Q: The target is a DUF465 domain-containing protein from Rhodobacterales, possibly a single domain of it: MTRTPHRLADDFPGHRERLADLRRTDAHLARLAAEYDALNERIHLSEINVMPLEDLEEVQCRKERAALKDAIYATLTRAPA

The starting design is an 89-residue minibinder: MLEEKLEALILKIVLELSEKLGDGEAIDIYENEGKGDPPEERAEKILLRLLVYVRNTDDEDIEREYIKLIMEAFKILRKIIEEKKAANQ

Where do they meet?

A: All structures and binding effects here are computed predictions, not experimental measurements. The site combines a charged helical stretch of the target, including Asp37, Glu41 and Arg42, with a hydrophobic patch formed by Leu45 and the loop residues Val50, Met51 and Pro52. Binder helix 3 lies along the charged stretch, and helix 4 covers the patch. Each round mutates the template, meaning the best design so far.

Q: What happens with V52L and L77S?

A: The pair ranks far lower than the start. In the template, binder Val52 on helix 3 rests against target Asp37, and Leu77 on helix 4 against target Met51. The variant cannot be placed reliably. Leucine may crowd the first spot, or polar serine may leave the methionine poorly covered.

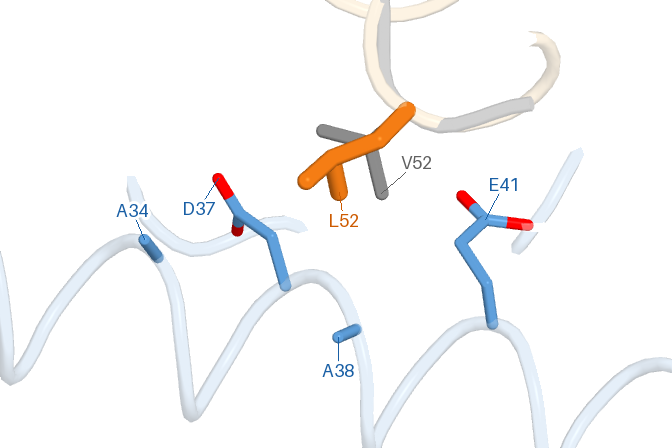
V52L near target Ala34, Asp37, Ala38 and Glu41, with the old side chain gray, the new one orange and target residues blue. These views use one predicted model apiece and draw its polar contacts as dashes; only those that persist from model to model count as bonds in the text.

Q: And E40P, in helix 3?

A: The ranking hardly moves, so the template stays. Neither glutamate nor proline keeps a contact with the target. Elsewhere, binder Lys75 loses its contact with target Val50, at no evident cost.

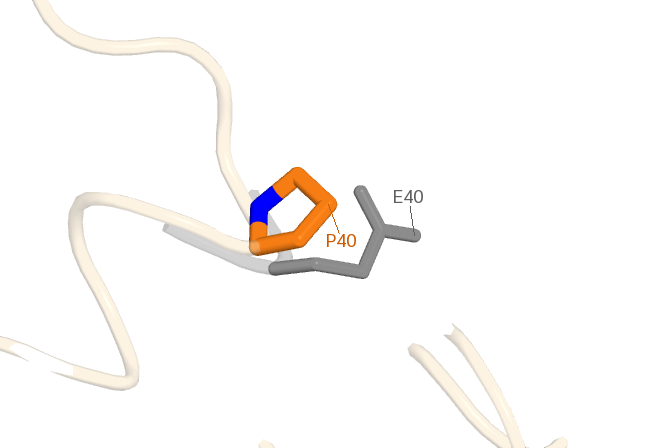
E40P, with no target residue near enough to draw.

Q: What about K75R, in helix 4?

A: The calculation has no real preference, and the mutation is not kept. Both side chains are long and positive, and both lie against target Val50.

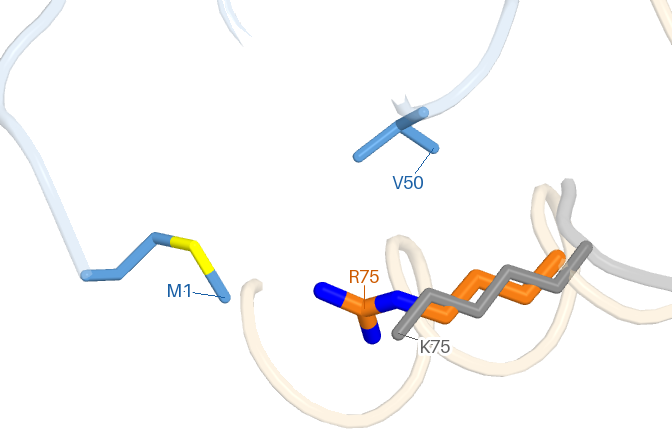
K75R with target Met1 and Val50.

Q: How do L21M and F74V fare?

A: They are predicted to bind more weakly than the template. Binder position 21, in helix 1, has no lasting target contact either way. On helix 4, Val74 still meets target Leu45 and Met51, as Phe74 does, while binder Glu44 gains contact with target Met51 and binder Arg78 with target Val50. Valine probably fills the hydrophobic patch less fully than an aromatic ring, though L21M may also contribute.

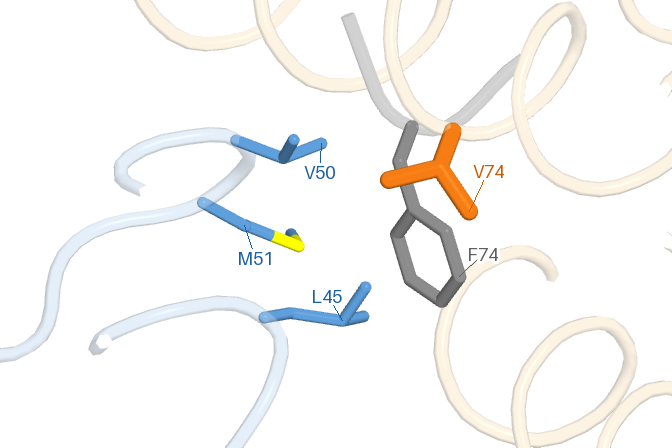
F74V with target Leu45, Val50 and Met51.

Q: What comes of V52I with L77W?

A: The calculation strongly disfavors it. No dependable bound arrangement emerges to compare with Val52 on target Asp37 and Leu77 on target Met51. Both replacements add bulk, so crowding is plausible at either position.

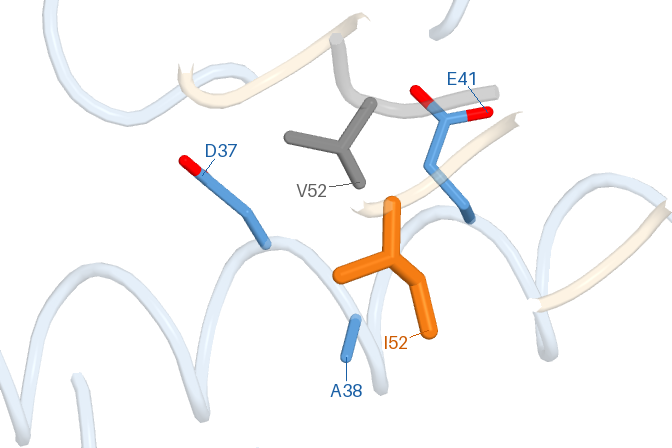
V52I with target Asp37, Ala38 and Glu41.

Q: And R49V, R64K and K75R together?

A: This design ranks higher and becomes the template. On helix 3, binder Arg49 only grazes target Ala34, and Val49 has no persistent contact. On helix 4, position 64 stays off the target, while Arg75 touches target Val50 more lightly than Lys75 does. These contacts don't explain the gain. Since K75R alone is neutral, the other mutations or the combination presumably matter.

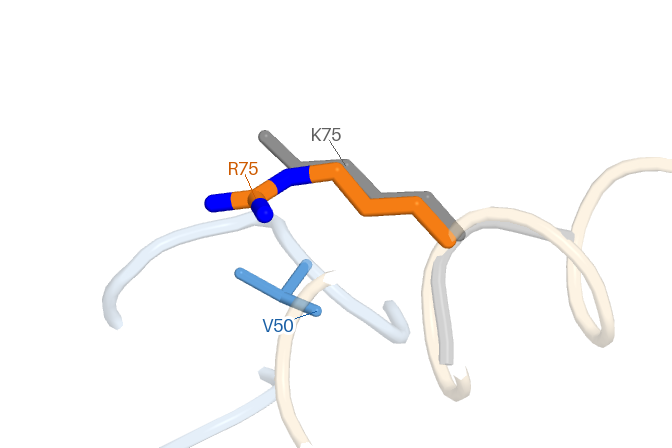
K75R with target Val50.

Q: What do V52A and M71Y do?

A: Predicted binding is much weaker. Binder Ala52 scarcely reaches target Asp37, where valine sits snugly. On helix 4, Met71 meets target Leu45 and Val50, whereas Tyr71 meets Leu45 and Ile48; binder Arg75 settles against Val50. Lost packing at 52 or a rigid ring replacing flexible methionine could each be responsible.

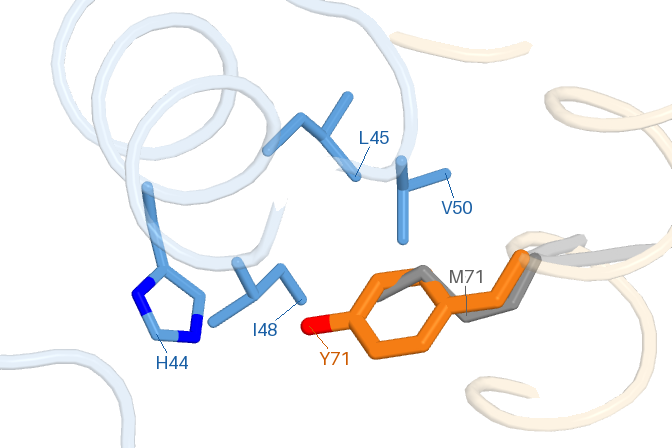
M71Y with target His44, Leu45, Ile48 and Val50.

Q: What about V52I alone?

A: It ranks lower. Binder Ile52 keeps valine's contact with target Asp37 and also reaches Ala38 and Glu41, so touching more need not mean fitting better. The extra carbon may be awkward between closely apposed helices. The milder drop also suggests that L77W adds to the damage in the earlier pair.

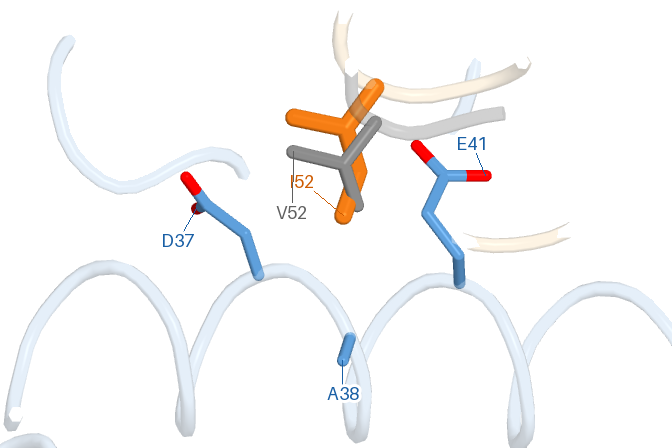
V52I beside target Asp37, Ala38 and Glu41.

Q: How does the round with L51F, L77F and R78K go?

A: It ranks far below the template, with no trustworthy pose. In the template, Leu51 on helix 3 lies against target Glu41, and Leu77 against target Met51. Arg78 on helix 4 hydrogen-bonds to the backbone of target Asn49 and rests on Met51 and Pro52. The rings may not fit where leucines do, and lysine may not reproduce arginine's bond, but the effects cannot be separated.

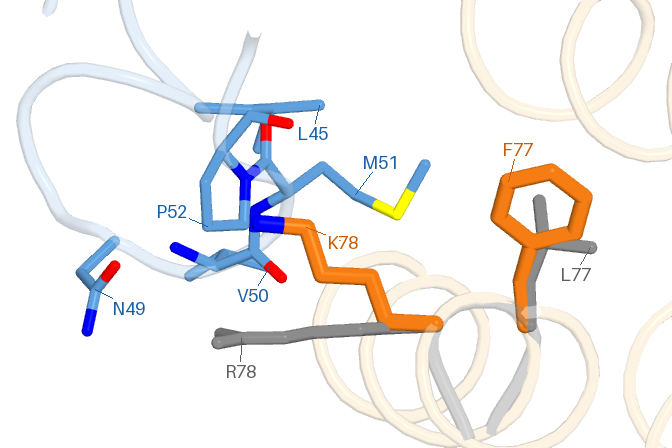
R78K and L77F laid onto the earlier design's pose, with target Leu45, Asn49, Val50, Met51 and Pro52.

Q: And D28E, in helix 2?

A: It comes out about level, leaving the template in place. The side chain lengthens but keeps its charge, and neither version engages the target.

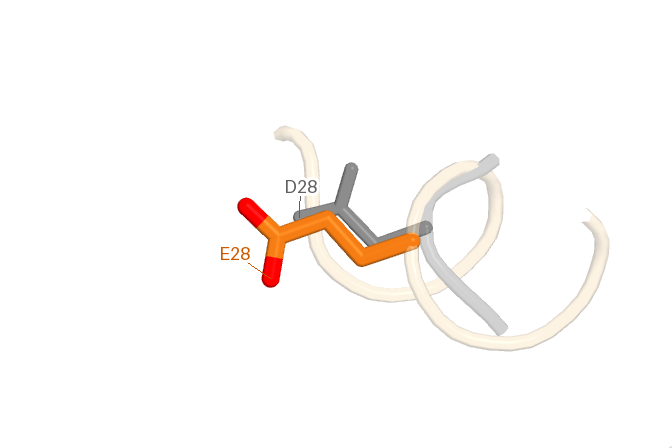
D28E, with no target residue within drawing distance.

Q: What about E44W, L51N and N56Y, all in helix 3?

A: They are heavily disfavored by the calculation. In the template, Glu44 forms a salt bridge with target Arg42, Leu51 leans on target Glu41, and Asn56 brushes target Arg7. The variant's placement is uncertain. Tryptophan cannot form that salt bridge and asparagine offers less nonpolar surface than leucine, but no single mutation can be blamed.

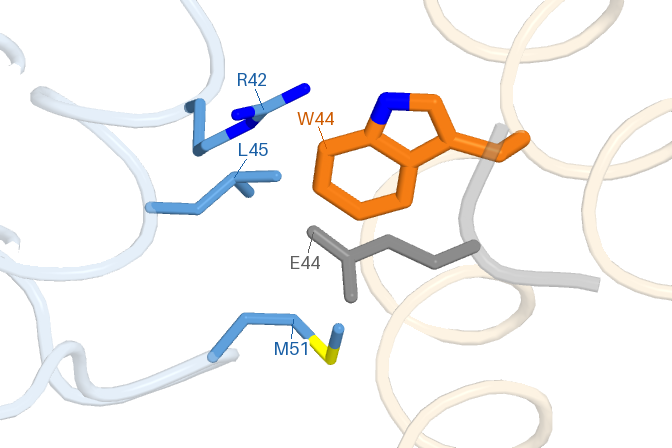
E44W with target Arg42, Leu45 and Met51.

Q: What does R78Y do?

A: Predicted binding is essentially unchanged, and the template keeps Arg78. Tyrosine loses the hydrogen bond to target Asn49 but still covers Met51 and Pro52. Binder Glu44 and Arg75 gain packing against target Met51 and Val50, respectively. The bond appears dispensable, or the new packing offsets its loss.

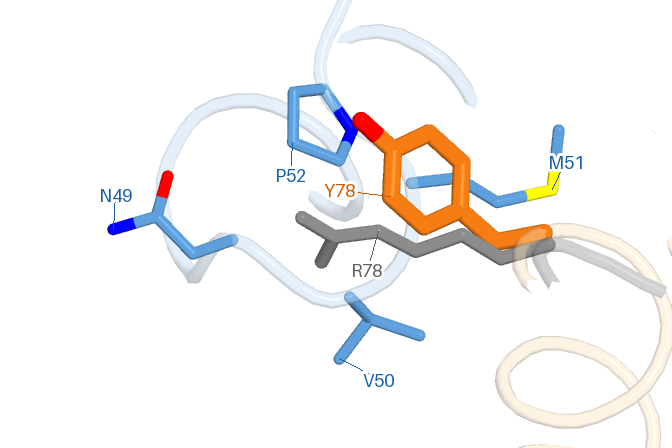
R78Y with target Asn49, Val50, Met51 and Pro52.

Q: How about T57I with E63R?

A: The calculation favors them, and both enter the template. Binder position 57, in a loop, has no stable target contact as threonine or isoleucine. On helix 4, Arg63 just reaches target Met1, which Glu63 does not. So faint a contact leaves the gain unexplained.

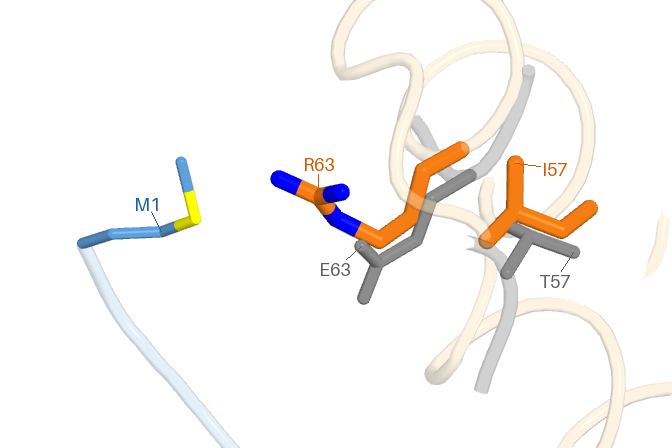
E63R and T57I with target Met1.

Q: And G24Q with K64E?

A: They rank about the same as the template and are not carried forward. Binder loop position 24 stays clear of the target. Reversing the charge at 64 brings only a glancing touch on target Met1, where lysine has none.

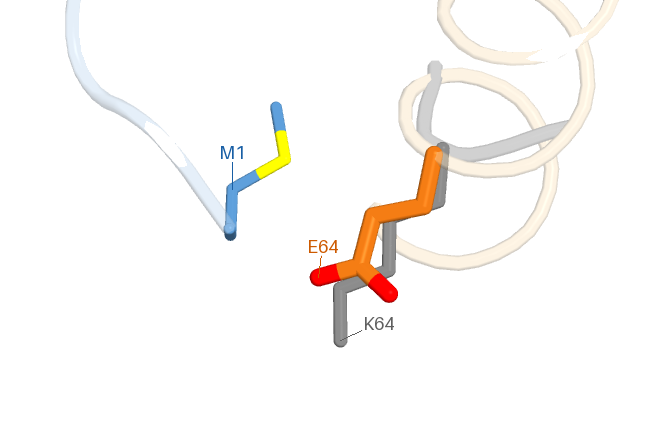
K64E with target Met1.

Q: What happens with R75V and I81T, in helix 4?

A: Weaker binding is predicted. Binder Val75 skims target Val50 much as Arg75 does, while Thr81 loses isoleucine's light contact with target Met51. That loss may matter, as may the modest helix-forming tendency of valine and threonine; neither mutation is isolated.

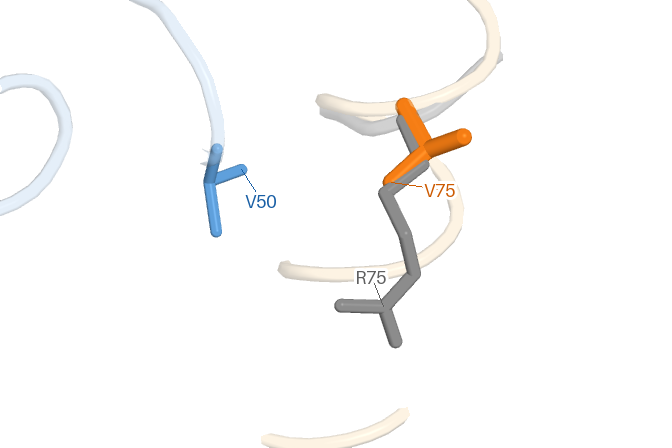
R75V with target Val50.

Q: What about V49F, in helix 3?

A: It is predicted to bind more tightly and becomes the template. Where Val49 holds no contact, Phe49 lies across target Arg31, Ala34, Glu35 and Ala38. The small alanines probably leave room for the ring, with the carbon stems of the charged residues around it. Binder loop residue Glu33 also gains a salt bridge with target Arg31, and binder Val52 now reaches target Ala38.

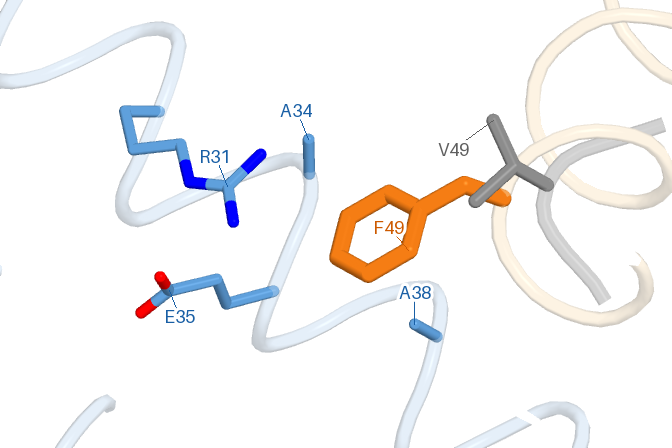
V49F with target Arg31, Ala34, Glu35 and Ala38.

Q: Which design is best overall?

A: The one carrying R49F (by way of valine), T57I, E63R, R64K and K75R. It ranks far higher than the start, and its interface is predicted with confidence. Its sequence is: MLEEKLEALILKIVLELSEKLGDGEAIDIYENEGKGDPPEERAEKILLFLLVYVRNIDDEDIRKEYIKLIMEAFRILRKIIEEKKAANQ

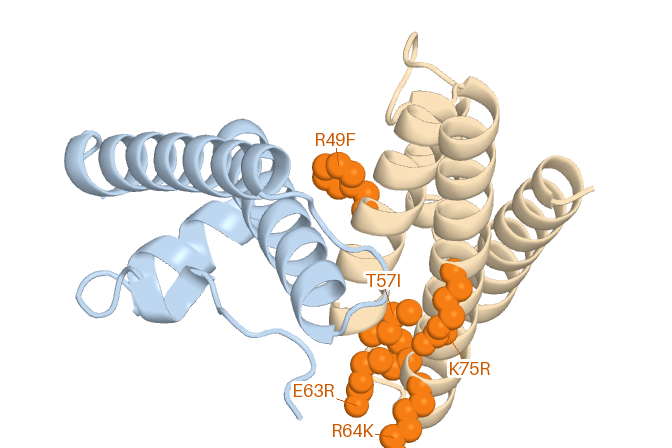
The final complex, with the target pale blue, the binder pale orange and side chains that differ from the start as orange spheres.

Q: So what does this target want from a binder?

A: Along the target helix, the predictions favor nonpolar packing flanked by complementary charges. That means an aromatic ring at binder position 49, leucines at 48 and 51 against target Glu41, and a compact valine at 52. Binder Glu33, Glu44 and Arg55 pair with target Arg31, Arg42 and Glu41, respectively, and on helix 4 Lys85 pairs with the target's loop residue Glu54.

Over target Leu45 and Met51, they favor keeping the hydrophobic binder residues Met71, Phe74 and Leu77. Position 78 accepts arginine or tyrosine, both large enough to cover target Met51 and Pro52.

The calculation disfavors isoleucine at 52. It also disfavors every variant that otherwise alters Val52 or replaces Glu44, Leu51, Met71, Phe74 or Leu77, although those mutations come in combinations, so the case for each residue is less certain.